The target was an SCP2 domain-containing protein from Actinomycetota.

Target sequence: MAKFLTHDWLQALNDTVNEHEGFRKAIASTDLTLQFEVPDAPEGAENRYFLAIKGGALVAGAGDATEPDATITNDYETAMAISKGATNTQMAFMTGKMKVAGNMAKIMMNQAVFNSFADAASGVTVEY

Starting binder sequence: SNLWRKFEAILEELGVRARKGKVSPRAIELAFRYMDQVANAPKVPDEDIDRTHDELLAEFAKVQ

Folding the sequences together gives this model.
């Protein structure tokens, strides 16, 4: 349905994850804004996007967040592997595939949010 | 406070080592355990968290 890393994909995330009960429970008290950079994203894909979690909901948007807690840089291959569930954020960090600038501890402490996001996002039919 | 400072220091060291390819499989396993323990404080005894921290530092030392 939605091509990976495009505006349609961000919209599908917004529509899908906010209706997922497990995810809503996991983020009920979470305040976390993450800036993403994918410098080798192909033409037509968003090479900069953000996920903002506040007030019990997630907003996925193209471009830049105003005050992100951290900036996460992945190459396209790593970003795709995480989206497919072939790896996860923490493993990508441990193996040097992911660069994090900013509040790294805040990211790593939110394991349950990332796991629940992956579960919720699996409900999006993604074209790779 | 002391727990948080130790946690941040370990994450910095992991990031540096990971980018150099110097994080062994055992260090990865210990790092996952440590993150889980810190995320579940205070339900996890301090001595368990401290033990995992020390094991991780010892594992780092093996891959110099």
């Amino acid at each position: 349905m939605a091509k990976f890393l495009t505006h349609d994909w961000l919209q599908a995330l917004n529509d899908t994850v906010n209706e997922h009960e497990g995810f809503r429970k996991a983020i009920a008290s979470t305040d976390l804004t993450l800036q993403f950079e994918v410098p080798d994203a192909p033409e037509g894909a968003e090479n900069r996007y953000f996920l903002a979690i506040k007030g019990g909901a997630l907003v996925a948007g193209a471009g830049d967040a105003t005050e992100p807690d951290a900036t996460i840089t992945n190459d396209y291959e790593t970003a795709m592997a995480i989206s497919k569930g072939a790896t996860n954020t923490q493993m990508a960090f441990m193996t040097g595939k992911m660069k994090v600038a900013g509040n790294m501890a805040k990211i790593m402490m939110n394991q349950a949010v990332f796991n629940s996001f992956a579960d919720a996002a699996s409900g999006v039919t993604v074209e790779y | 406070s002391n727990l948080w400072r130790k946690f941040e220091a370990i994450l910095e060291e992991l990031g540096v080592r990971a980018r150099k390819g110097k994080v062994s499989p055992r260090a990865i396993e210990l790092a996952f355990r440590y993150m889980d323990q810190v995320a579940n404080a205070p339900k996890v005894p301090d001595e368990d968290i401290d033990r995992t921290h020390d094991e991780l530092l010892a594992e780092f030392a093996k891959v110099q």

None of these binders was made or assayed, so all structures and effects on binding are predictions.

Round 1 made the substitution L14->M in the binder's first helix, and predicted affinity fell relative to the starting design. L14 had rested against target F93 and M94, whereas the variant could not be placed reliably on the target. Methionine is also hydrophobic, but its more flexible chain may have held this patch less well. The starting design remained the template, the best design so far and the basis for the next round.

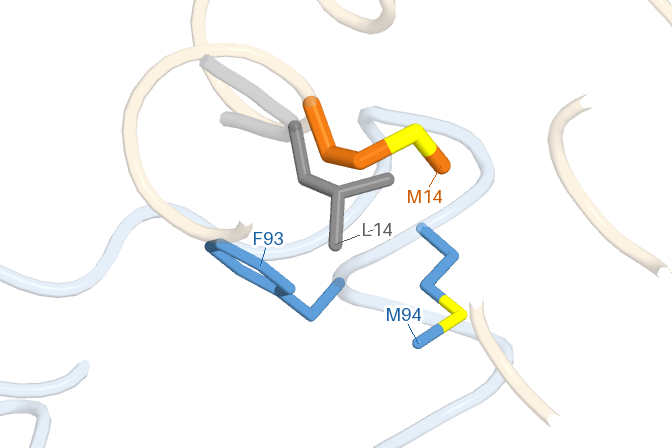
Binder L14->M beside target F93 and M94, with the old side chain in gray, the new one in orange and target residues in blue. The close-ups each come from a single predicted structure, whose polar contacts are dashed; a bond that most other predictions lack is treated as absent in the text.

Round 2 tried E8->A/R19->A, which ranked lower than the template. Both positions lay in the first helix, where E8 had only grazed target A105 and R19 had brushed target G96. The variant had no dependable binding geometry, and such light contacts did little to explain the loss.

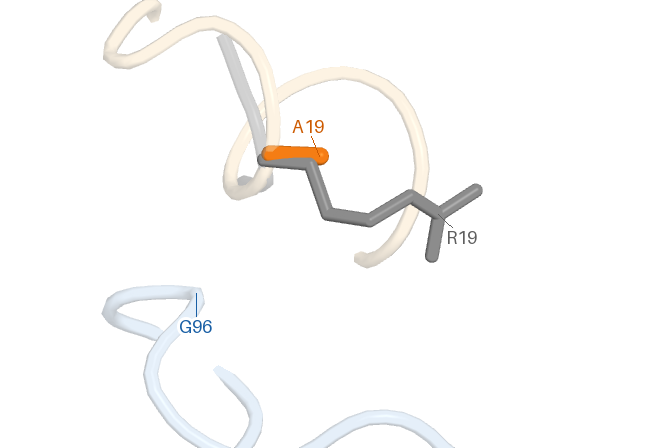
Binder R19->A near target G96.

In round 3, A18->T/A31->Y was predicted to bind worse. The two alanines, one on each binder helix, had both lain against target M94. Larger side chains may have crowded that methionine, although the modelled complex was too uncertain to show a clash at either position.

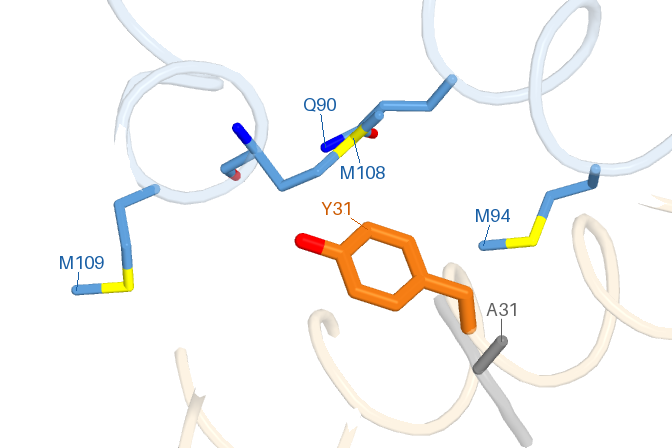
Binder A31->Y, overlaid on the template's pose, with target Q90, M94, M108 and M109.

Round 4 introduced I28->S/V38->L in the second helix, and the result was expected to be a weaker binder. I28 had touched target M91 and M94, while V38 had met target M109. The new contacts could not be established. Serine offers little nonpolar surface to a methionine, and leucine differs from valine in reach and shape, so either could have spoiled the fit.

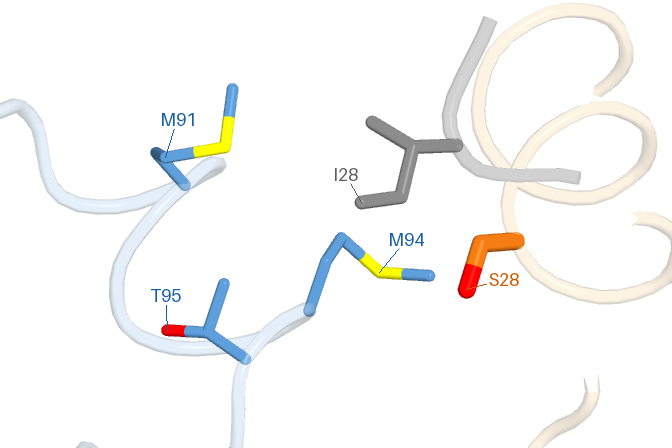
Binder I28->S with target M91, M94 and T95.

With I28->V/F32->W in round 5, predicted affinity fell. In the template's second helix, I28 had covered target M91 and M94, and F32 had leaned on target Q90 and M91. Shortening one side chain while enlarging the other plausibly mismatched the surface around target M91, but no trustworthy placement emerged to confirm it.

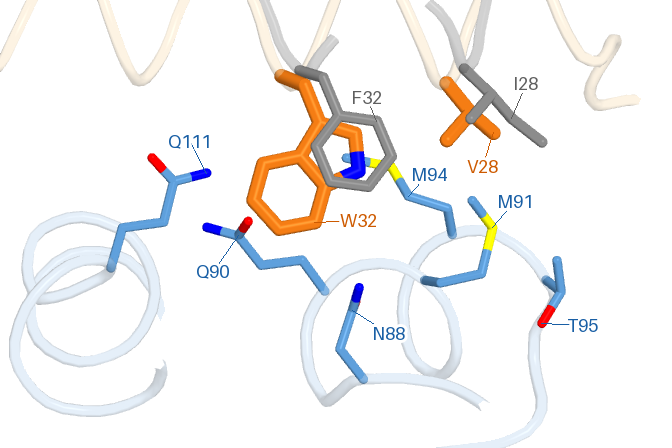
Binder I28->V/F32->W, overlaid on the template's pose, with target residues including Q90, M91 and M94.

Round 6 combined L14->S/I28->V and ranked lower. Both substitutions trimmed binder side chains that had met target M94, with L14 also reaching target F93 and I28 reaching target M91. The variant's position on the target was unresolved, and a loss of hydrophobic coverage was a likely cause.

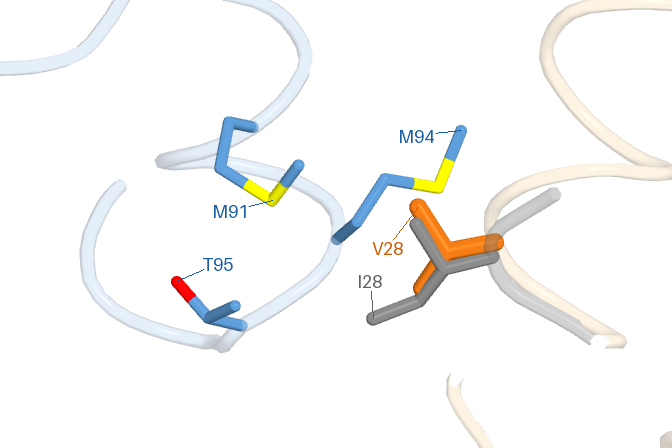
Binder I28->V, overlaid on the template's pose, beside target M91, M94 and T95.

The round 7 variant, W4->L/A31->L, was predicted to bind worse. W4, near the start of the first helix, had lain across target A105 and M109, and A31 had sat against target M94. Leucine removed bulk at the first site and added it at the second. Without a credible model of the complex, or either substitution tried alone, the two effects could not be separated.

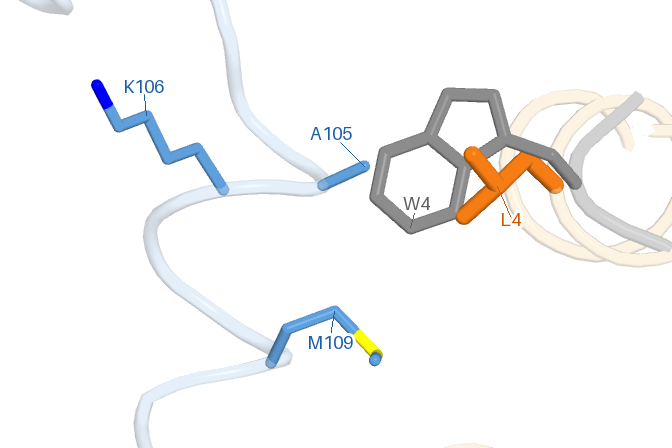
Binder W4->L, overlaid on the template's pose, with target A105, K106 and M109.

Round 8 brought A18->H/M35->I, and a weaker binder was expected. A18 had contacted target M94, while M35 in the second helix had spanned target M94 and M108. A bulky, polar histidine might have suited the methionine poorly, or isoleucine might have altered the packing nearby. No clear bound arrangement was available to distinguish these ideas.

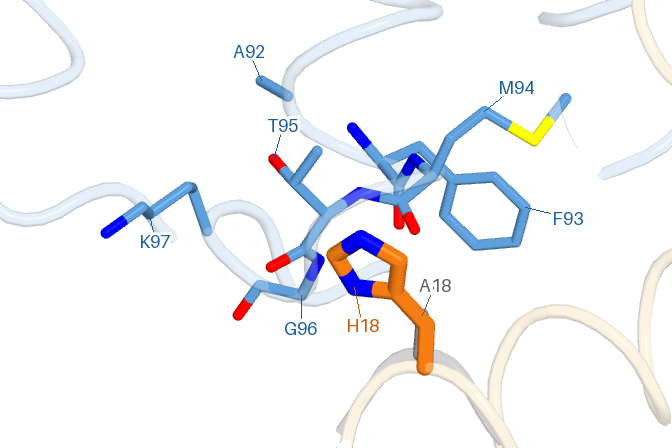
Binder A18->H, overlaid on the template's pose, with the target stretch from A92 to K97.

Round 9 tested L14->F/V23->M, which ranked below the template. L14 had engaged target F93 and M94, and V23, in the binder's loop, had only skimmed target M94. Both replacements were hydrophobic, so the old contacts offered no obvious explanation, and the new ones were uncertain. The starting design was still the template.

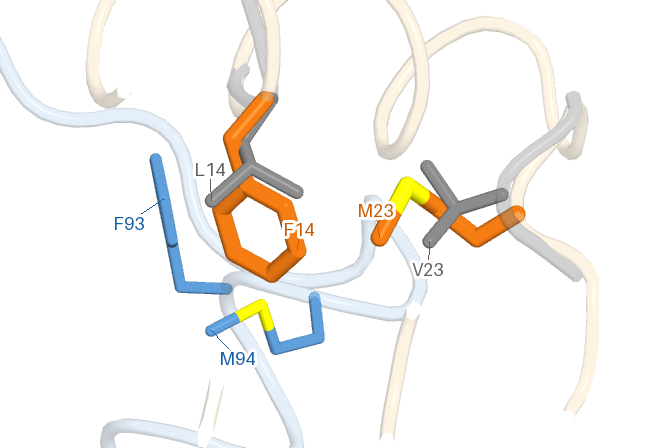
Binder L14->F/V23->M, overlaid on the template's pose, with target F93 and M94.

In round 10 the substitutions were E12->I/F32->I, and predicted affinity rose sharply. E12 in the first helix had made no consistent target contact, whereas I12 lightly touched target M104. In the second helix, the packing of F32 against target Q90 and M91 gave way to glancing contacts between I32 and target Q90, M91 and M94. Removing a charge near a methionine and replacing a large ring may have let the helices settle better, but these faint contacts did not account for so large a gain. Neither substitution could be credited alone, and both were carried into the new template.

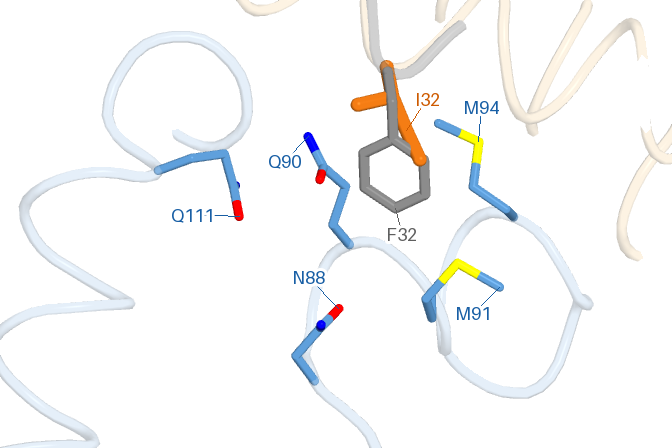
Binder F32->I with target N88, Q90, M91, M94 and Q111.

Round 11 made the single substitution M35->V, and the design ranked higher. In the template, M35 had reached target Q90, M94 and M108. V35 kept only the contact with target M108, while binder F7 picked up packing against target M109. The compact, less flexible valine may have allowed a better seating of the binder as a whole, even though it touched less of the target itself. V35 joined the template.

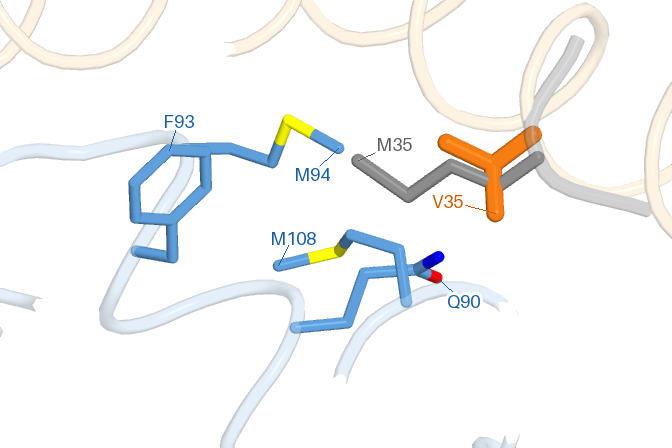
Binder M35->V with target Q90, F93, M94 and M108.

A31->M, in round 12, was predicted to bind worse. Binder M31 lay against target M94 just as A31 had, so the longer side chain found no new partner. This suggested that the position had room for only a small residue, in keeping with the earlier pairs that put tyrosine or leucine there. The template kept A31.

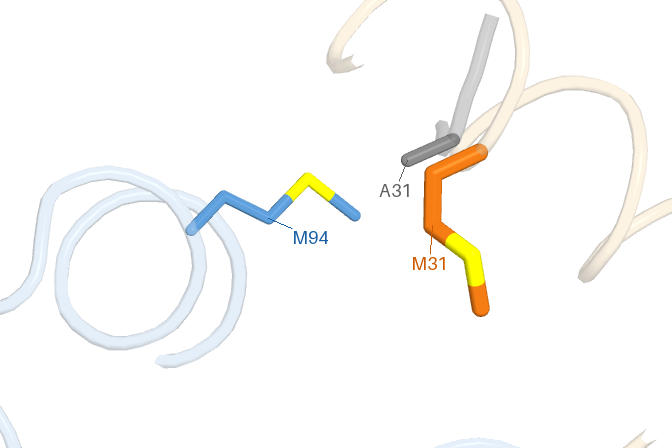
Binder A31->M beside target M94.

Round 13 paired W4->M/L14->Y in the first helix, and the variant was expected to be a much stronger binder. M4 retained the contact with target M109 but gave up the one with target A105. Y14 preserved the packing against target F93 and M94 and added a hydrogen bond to the backbone of target M94. Tyrosine can cover a nonpolar patch while its hydroxyl binds an exposed backbone group, a combination unavailable to the methionine, serine and phenylalanine tried there earlier. Those were tested on a different template, however, and the share owed to Y14 was not isolated.

The interface also shifted elsewhere. Binder E8 gained a hydrogen bond to the backbone of target M104 and packing against target A105, and binder I12 settled onto target M104. Meanwhile binder L11 lost its packing with target M104 and A105, as did binder I28 with target M91. Both substitutions entered the template.

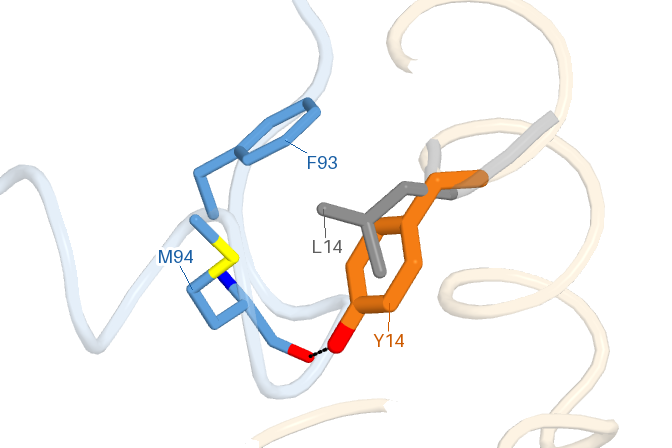
Binder L14->Y beside target F93 and M94.

Round 14 tried E8->L/I28->R, and predicted affinity fell steeply. E8 had lain against target M104 and A105 while making its backbone hydrogen bond, which a leucine side chain cannot form. I28 had only brushed target M94 and T95, but arginine would have brought a long, charged group to that largely nonpolar area. Either change could have been costly, and the variant found no convincing placement.

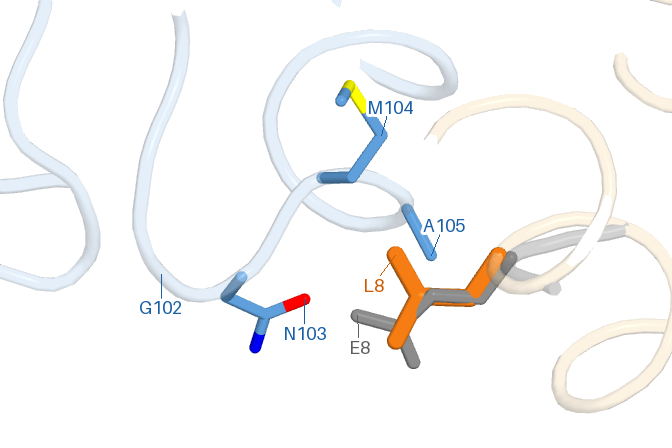
Binder E8->L, overlaid on the template's pose, with target G102, N103, M104 and A105.

In round 15, R19->N/I32->R ranked far lower. In this template, R19 had stretched along target G96 and K99, and I32 had nestled against target M94. Asparagine may have been too short to replace the first contact, and arginine may have been too polar for the second. Both readings were tentative because the variant's binding mode was undetermined.

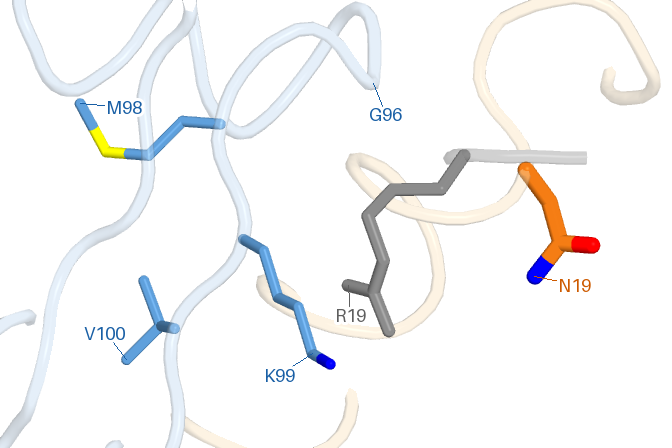
Binder R19->N, overlaid on the template's pose, with target G96, M98, K99 and V100.

Round 16 introduced E8->T/V35->T, which was predicted to bind far worse. E8 had hydrogen-bonded to the backbone of target M104, and V35 had pressed against target M108. Threonine probably lacked the reach of glutamate at the first site, and at the second it swapped a methyl for a hydroxyl beside a methionine. No reliable complex was obtained, and the template stayed unchanged.

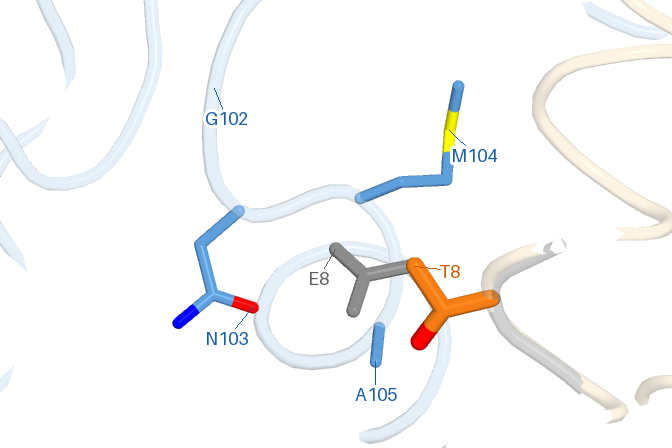
Binder E8->T, overlaid on the template's pose, with target G102, N103, M104 and A105.

The best design overall was the template from round 13, carrying W4->M/E12->I/L14->Y/F32->I/M35->V. It ranked far higher than the starting design, and its interface was predicted with confidence.

Final binder sequence: SNLMRKFEAILIEYGVRARKGKVSPRAIELAIRYVDQVANAPKVPDEDIDRTHDELLAEFAKVQ

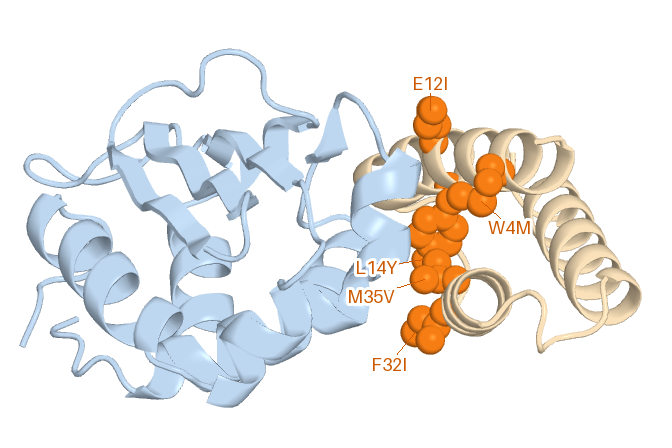
The whole final complex, with the target in pale blue, the binder in pale orange and the side chains that differ from the start as orange spheres.

Taken together, the predictions favored a binder that covered this target's methionine-rich surface with closely fitted hydrophobic side chains. On the binder's first helix, M4 met target M109, F7 spanned target A105, M108 and M109, L11 met target M108, and I12 met target M104. On the second helix, small or compact aliphatic residues were favored: A31 and I32 against target M94, V35 against target M108, and V38 against target M109. The preferences for alanine over methionine at binder position 31 and valine over methionine at 35 had the most direct support, since each came from a single substitution.

Around that core, the predictions favored long side chains with polar ends. Binder Y14 covered target F93 and M94 and hydrogen-bonded to the latter's backbone, binder E8 bonded to the backbone of target M104, and binder R19 lay along target G96 and K99. They argued against extra bulk at binder position 31 and, on the less certain evidence of paired substitutions, against shortening E8 or R19, enlarging A18, or placing polar or charged residues at binder positions 28, 32 and 35.